# Single replacements in a nanobody against a global nitrogen regulator

The target was the global nitrogen regulator from Pseudomonadota.

Target sequence: MPHHHNPNQNRLLAALPPQELESLLSHLQVIHLKAGEQLAEPGECLGHVYFPIDSAISLLYRLESGETAGVAVIGNEGMFSVAQALGGAAMPYWATVETSGHVFQVAADTLDKMSKCMSGLQHTLLLYAQASLTQVAQAVVCGKHHSLLNQFCQHLLLINDKSLSNDFRLTHEAIANMLGVRRETITEVAGELRDQGLIEYSRGHIKVLDRPQLEKLCCECYGVVREEFTRLLGVAQ

Starting nanobody sequence, numbered sequentially rather than by an antibody scheme: QVQLVESGGGLVQPGRSLRLSCAASGYTYPGLAMAWYRQAPGKQRELVASIGGIGYTKYADSVKGRFTISRDNGKNTVYLQMNSLKPEDTAVYYCNVVGSDYWGQGTQVTVSS

Predicted structure:
């Protein structure tokens, strides 16, 4: 059994100068997060930060009206919370575990102290912040110009990638909250994809059956974000 | 499961060069932080060189200027170019994923006249 996790299972940690990664190792703790778990409320100062391994974390904004929209999905390419890298301790978003999985946990104060004295860590976190800006900006463009079907397929592809699984715990209501539509509308779109043999779903689980076809139904936005993270964080000299 | 395969070792004369390769499999993404270690008979395993996922490098003082670690763009393969080899470089060279217990089987490098 792979009973030990190594830091390279998170792409940000793998990107660090090796000596800085080694200094951080004694501060990493592996924990399991369950889908639906709330990691942060708006304005909350976090005691810990998380570097996902195969869990996905969603950032969500709730309007005064009660309506919601997704801001970002965070997997092993990143960390929650980027606010720590930028010097702000809090964000105006809810953070919820989208899919169950493991993460590396680090005390927020520890990461803050280390980033101030480790230039490679600081630089890597700034590159992640740049990639995160692209992700958020692309989500705005996608929401304004692309169909719900496109957005649904993109969301499934992101969760598939970030959970490292074709079968993940994800409810139609969670997707609806992220995409800013009614649950019933998500159920209709999901039914279309199921009828085409692209996905299967039952009580809080979705299974991706035909990823190539989901990619064809997806808009360009999935690729734009993936390429930006590769350019900034996955390319060696 | 992650697997590491080293290659490129051999017997060479002092002053010659060798290039070691290490391919890691079992990961979904490129850009692993990887390192070369060596162990001579009766000695402890020691770091030779390491490389981060986006290209940060570190070298042991004993090999600086002679050895160069590099990686294939977009792959989990690293290389160790070993120039101006000396008898004291004789060791089994091991590849490691930094921060893990994953090690290769080792490749022997022997430098002798």
């Amino acid at each position: 059994m792979p009973h030990h996790h190594n830091p390279n299972q998170n792409r940000l940690l793998a990107a660090l100068p090796p000596q800085e990664l080694e200094s951080l190792l004694s501060h990493l703790q592996v924990i399991h997060l369950k889908a639906g778990e709330q990691l942060a409320e708006p304005g909350e100062c976090l005691g810990h930060v998380y570097f996902p391994i195969d869990s996905a974390i969603s950032l969500l904004y709730r309007l005064e009206s009660g309506e919601t929209a997704g801001v970002a999905v965070i997997g092993n390419e990143g960390m929650f919370s980027v606010a720590q890298a930028l010097g702000g301790a809090a964000m105006p978003y809810w953070a919820t575990v989208e899919t169950s999985g493991h993460v590396f946990q680090v005390a927020a104060d520890t990461l803050d102290k280390m980033s101030k004295c480790m230039s490679g860590l600081q630089h890597t976190l700034l590159l992640y912040a740049q990639a995160s800006l692209t992700q958020v900006a692309q989500a705005v463009v996608c929401g304004k110009h692309h169909s719900l079907l496109n957005q649904f397929c993109q969301h499934l592809l992101l969760i598939n990638d970030k959970s490292l699984s074709n079968d993940f715990r994800l409810t139609h209501e969670a997707i609806a909250n992220m995409l800013g539509v009614r649950r019933e509308t998500i159920t209709e779109v999901a039914g279309e994809l199921r009828d085409q043999g692209l996905i299967e779903y039952s009580r809080g689980h979705i299974k991706v059956l035909d990823r190539p076809q989901l990619e064809k139904l997806c808009c360009e936005c999935y690729g734009v974000v993936r390429e930006e993270f590769t350019r900034l964080l996955g390319v060696a000299q | 499961q992650v697997q590491l395969v080293e290659s490129g070792g051999g017997l060479v004369q002092p002053g010659r060069s060798l290039r070691l390769s290490c391919a890691a499999s079992g990961y979904t993404y490129p850009g692993l932080a990887m390192a070369w270690y060596r162990q001579a008979p009766g000695k402890q395993r020691e770091l030779v060189a390491s490389i981060g996922g986006i290209g940060y490098t570190k070298y042991a003082d004993s090999v600086k200027g002679r050895f160069t670690i590099s990686r294939d763009n977009g792959k989990n393969t690293v290389y160790l170019q070993m120039n101006s080899l000396k008898p004291e470089d004789t060791a089994v060279y091991y590849c490691n994923v930094v921060g893990s217990d994953y090690w290769g089987q080792g490749t022997q490098v022997t430098v002798s006249s």

All structures and binding effects described here were computed rather than measured.

## G55R

The predicted effect of G55R was to reduce binding sharply relative to the starting design. G55, in the binder's CDR2, had made no steady target contact, and the mutant could not be placed on the target with confidence. Lost contacts did not explain this, although the loop may have needed glycine's flexibility or small size.

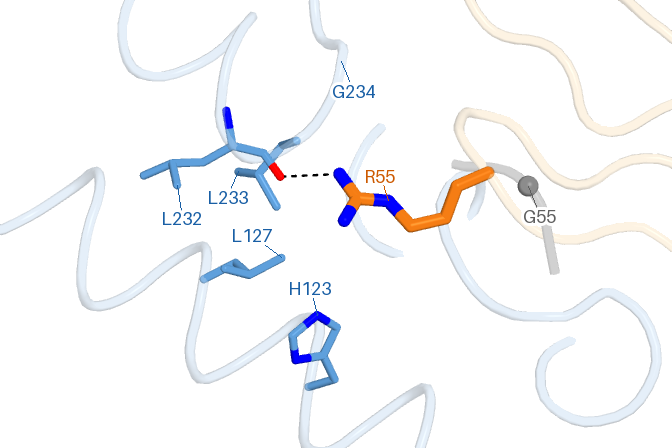
G55R near target H123, L127 and L233, with the old residue in gray, the new one in orange and target residues in blue. These views use one predicted model apiece and draw its polar contacts as dashes; the text counts only contacts that most of the models share.

## A33S

A33S appeared to improve modelled binding and was carried forward. Both alanine and serine at this CDR1 position formed a backbone hydrogen bond with target N8. The added hydroxyl may have suited the polar asparagine at little cost in space, but no new contact accounted for the gain.

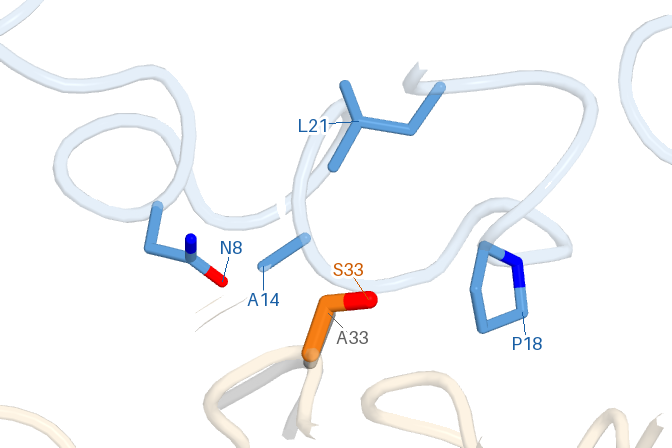
A33S with target N8, A14, P18 and L21.

## V98A

The V98A mutant was predicted to bind far worse than the best design so far. In CDR3, V98 had made a backbone hydrogen bond with target N8 and rested against target P18 and E22. With alanine, no reliable binding mode emerged. Since alanine offers the same backbone groups, the loss of valine's packing was the likelier cause.

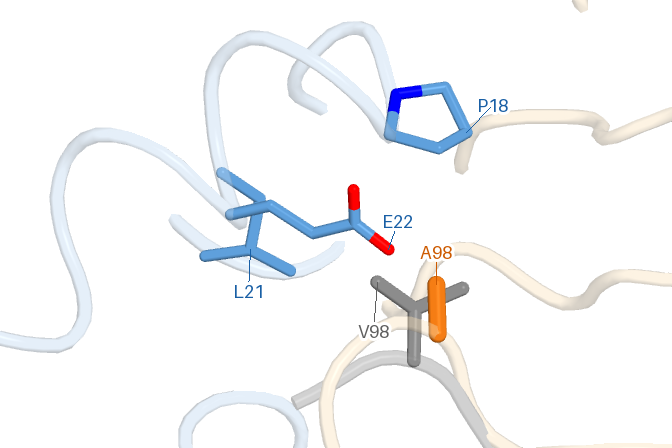
V98A superimposed on the earlier design's pose, with target P18, L21 and E22.

## G31L

Computed affinity following G31L turned out much lower. G31 in CDR1 had only grazed target A14, and the leucine mutant's position on the target was uncertain. A bulky side chain may have crowded the interface or disfavored a backbone conformation open to glycine.

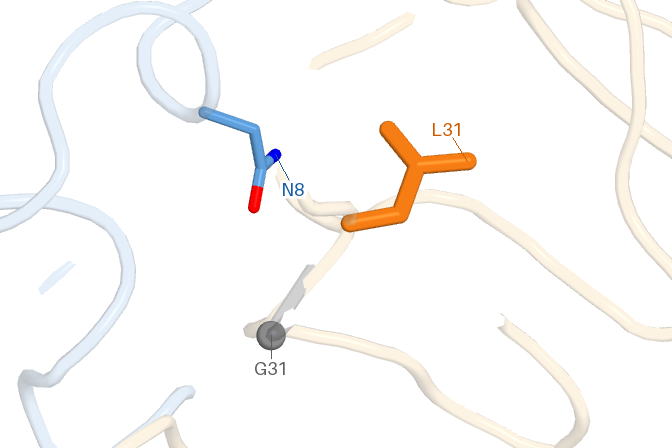
G31L overlaid on the earlier design's pose, with target N8.

## S33T

Put simply, S33T made the binder stick far less tightly in the prediction. Serine had maintained the CDR1 backbone hydrogen bond with target N8, whereas threonine gave no dependable complex. Because alanine and serine were both accommodated, threonine's extra methyl group probably exceeded the available room.

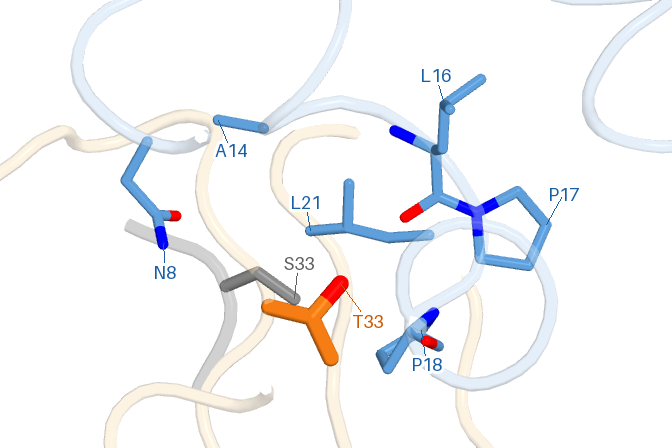
S33T superimposed on the earlier design's pose, with target N8, A14, P18 and L21.

## Y29L

Once the binder acquired Y29L, the complex was expected to be much less stable. In the best design so far, Y29 of CDR1 lay against target Q9 and R11; the mutant had no well-defined placement. A flat aromatic ring can stack against amide and guanidinium groups, which the shorter, aliphatic leucine presumably could not reproduce.

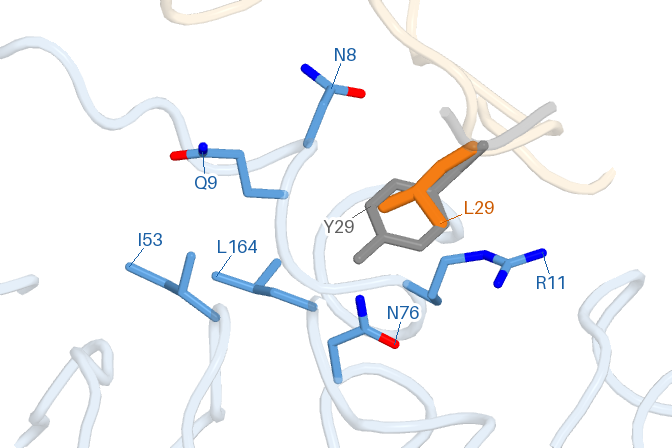
Y29L with target N8, Q9, R11, N76 and L164.

## I54V

What I54V did to predicted binding was to weaken it greatly. I54 in CDR2 had nestled against the hydrophobic target residues A15 and L233, and valine left the binding mode unresolved. Valine is also nonpolar and branched but has one carbon fewer, suggesting that isoleucine's reach mattered.

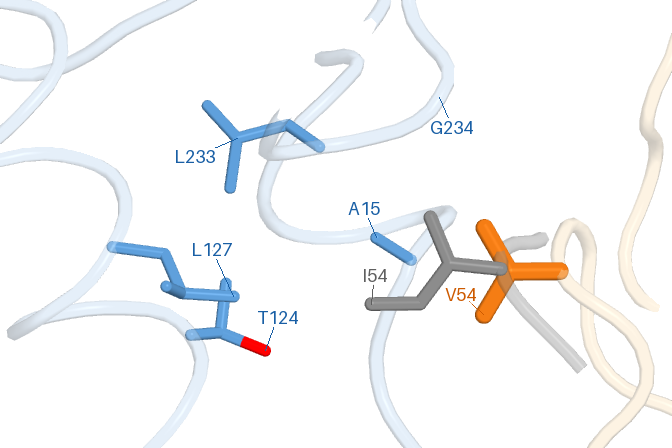
I54V with target A15, T124, L127 and L233.

## Y29K

Y29K appeared to impair computed binding. Where the CDR1 tyrosine had packed against target Q9 and R11, lysine put a positive charge close to that same arginine. Repulsion plausibly contributed, although the greater loss with uncharged leucine suggested that removing the ring was costly in itself.

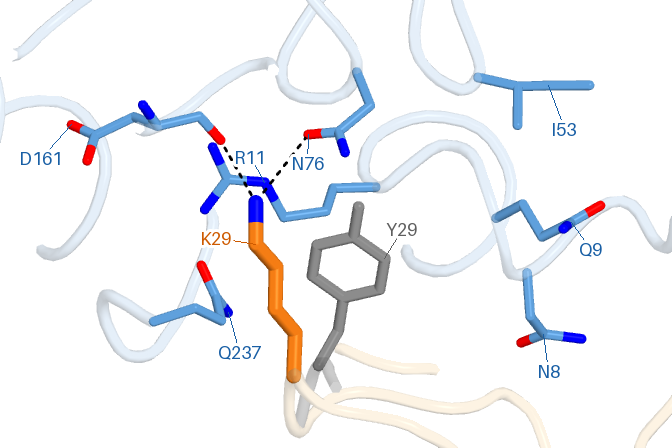
Y29K with target N8, Q9, R11 and D161.

## G31V

For the G31V mutant, modelled binding was far worse. Glycine had brushed target A14, while valine also reached target N8, G234 and V235 without engaging any of them firmly. As with leucine, the side chain may have disturbed the shape or close approach of CDR1.

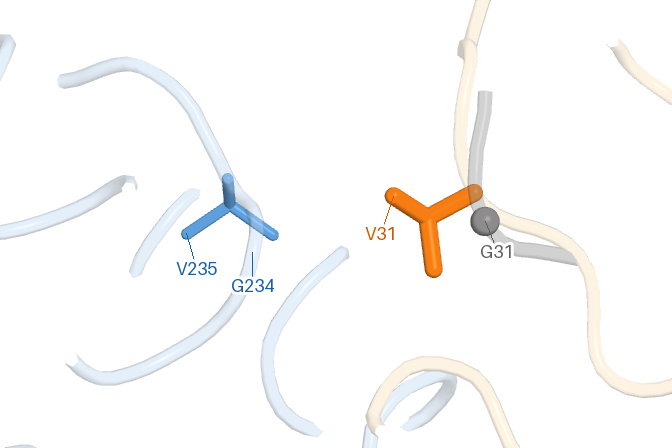
G31V with target G234 and V235.

## L32F

Predicted affinity following L32F turned out higher, and this replacement was kept alongside A33S. Leucine and phenylalanine at this CDR1 position both packed against target N8, whose amide the broader ring may have covered better. The gain came despite two losses elsewhere: the hydrogen bond from binder Y27 to target N6, and the contact of binder Y56 with target G120.

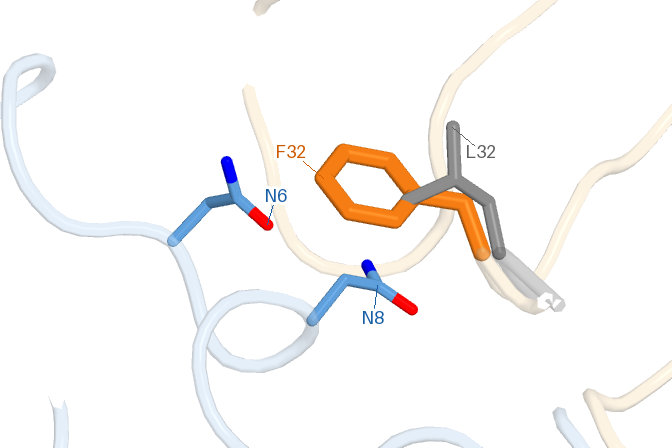
L32F with target N6 and N8.

## G31L in the A33S+L32F background

In short, G31L was again predicted to loosen the binder's hold greatly. G31 now lightly touched target A14 and V235, and leucine once more yielded no trustworthy placement. The neighboring phenylalanine had apparently not relaxed the preference for glycine.

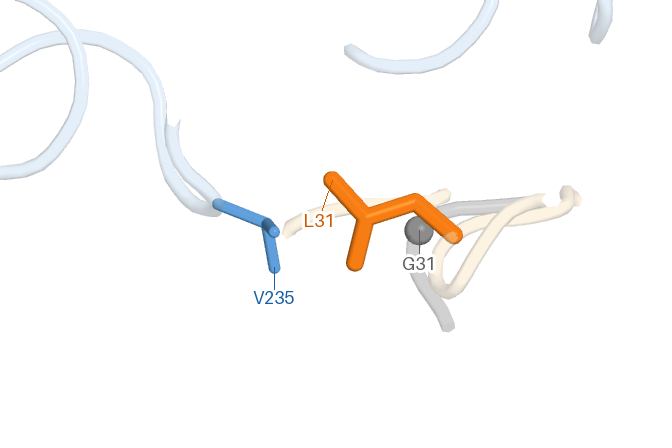
G31L with target V235.

## F32G

With F32G in the binder, the complex was expected to be far less stable. The replacement removed the ring that had lain against target N8, and no convincing binding mode remained. Besides giving up that packing, a second consecutive glycine may have made CDR1 too flexible.

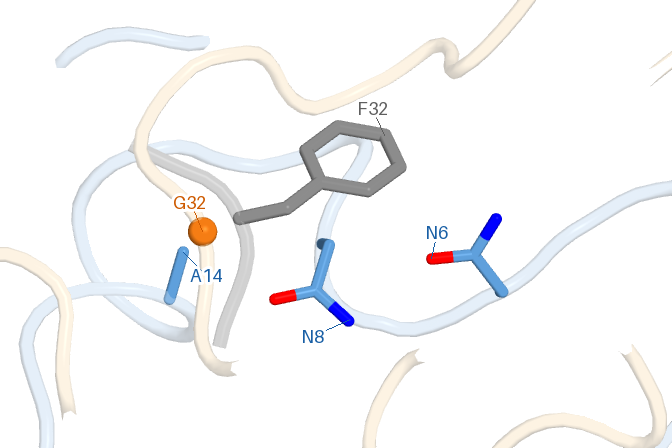
F32G overlaid on the earlier design's pose, with target N6, N8 and A14.

## G53Q

Relative to the best design so far, the computed effect of G53Q was a large reduction in binding. G53 in CDR2 had formed a hydrogen bond with target A14, main chain to main chain, and the mutant could not be positioned reliably. Such a close approach of the two backbones probably left little space for glutamine.

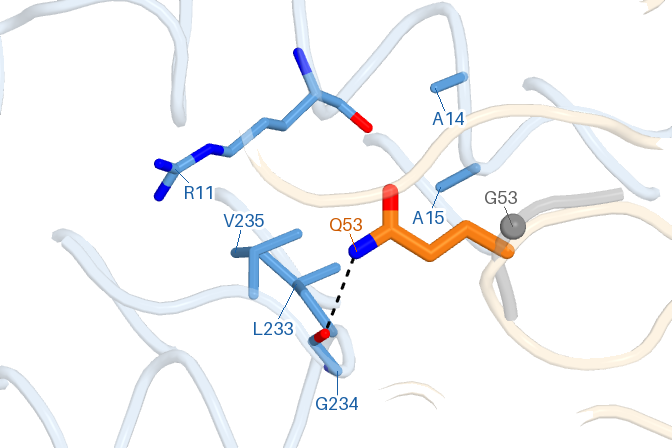
G53Q with target R11, A14, A15 and L233.

## G52A

G52A appeared to impair modelled binding severely. G52 in CDR2 had skimmed target A14, L16 and P18, and adding just a methyl group left the arrangement of the complex in doubt. These faint contacts may have marked a snug fit, or the loop may have required backbone angles unfavorable for alanine.

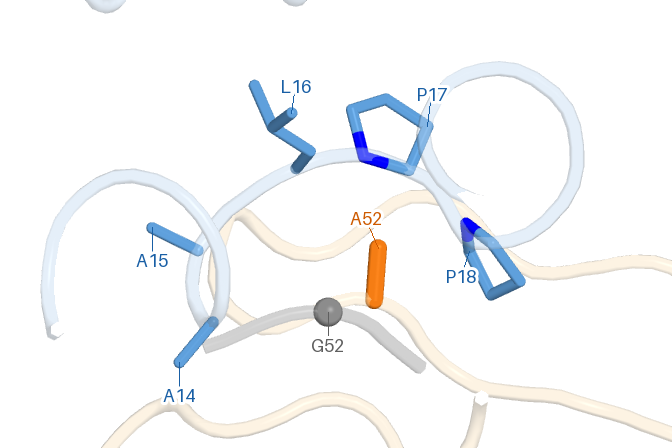
G52A with target A14, A15, L16, P17 and P18.

## K58N

The K58N mutant was predicted to bind better and became the best design so far. Both residues at this CDR2 position rested against target Q19, and elsewhere binder Y29 gained contact with target V235. A short, neutral amide may have suited the glutamine better than a long, charged lysine, though the contacts did not establish whether the benefit arose locally or through Y29.

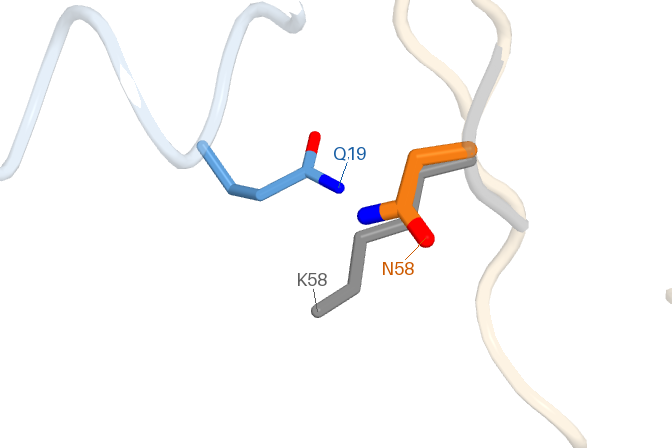
K58N with target Q19.

## Y102H

Computed affinity following Y102H turned out far lower. Y102 in CDR3 had only a glancing contact with target N6, and histidine made no steady contact. Binder V98 gained a backbone hydrogen bond with target N6 but lost its packing against target P18, while binder Y29 no longer packed against target N8 or V235. The tyrosine may therefore have acted indirectly, by supporting the arrangement of the binding loops.

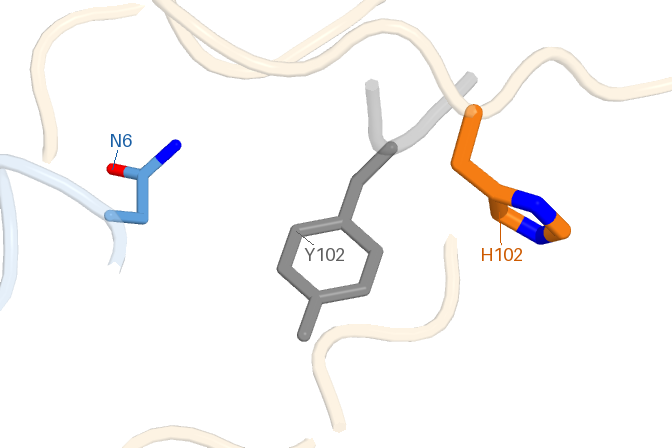
Y102H with target N6.

## A33S+L32F+K58N

The best design overall carried A33S+L32F+K58N. It was predicted to bind far better than the starting nanobody, and its interface was modelled with confidence.

Final sequence: QVQLVESGGGLVQPGRSLRLSCAASGYTYPGFSMAWYRQAPGKQRELVASIGGIGYTNYADSVKGRFTISRDNGKNTVYLQMNSLKPEDTAVYYCNVVGSDYWGQGTQVTVSS

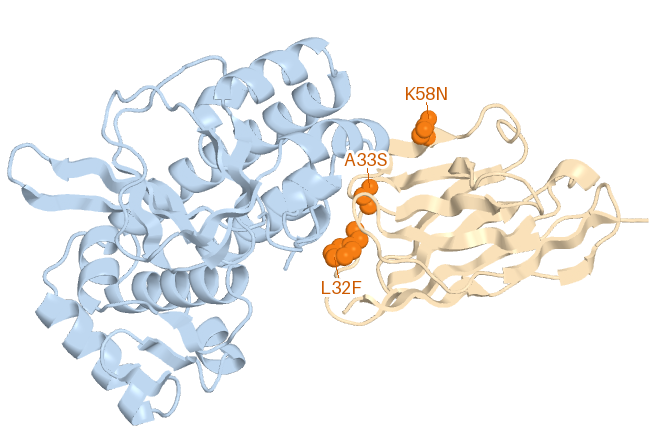
The whole final complex, with the target in pale blue, the binder in pale orange and the side chains that differ from the start as orange spheres.

The predictions favored a binder that surrounded target N8. Binder S33 and V98 made backbone hydrogen bonds with it, F32 packed against it, and Y29 hydrogen-bonded to its backbone while lying against target N8, R11 and V235. Among the residues tried, the preference was for aromatic rings at binder positions 29 and 32 and a small, unbranched serine at 33.

Nonpolar side chains of sufficient reach were favored at binder I54, against target A15 and L233, and at binder V98, against target P18 and E22. Neutral asparagine was preferred to lysine at binder position 58, beside target Q19. Binder S50 also contacted target P18, binder Y56 met target P17 and G120, and binder S100 met target N6, although these positions were not varied.

The predictions argued against adding side chains at binder G31, G52, G53 or G55, branching at position 33, trimming F32, I54 or V98, and placing positive charge beside target R11. They also favored retaining binder Y102, which, like several of the glycines, was sensitive to replacement despite making little contact with the target.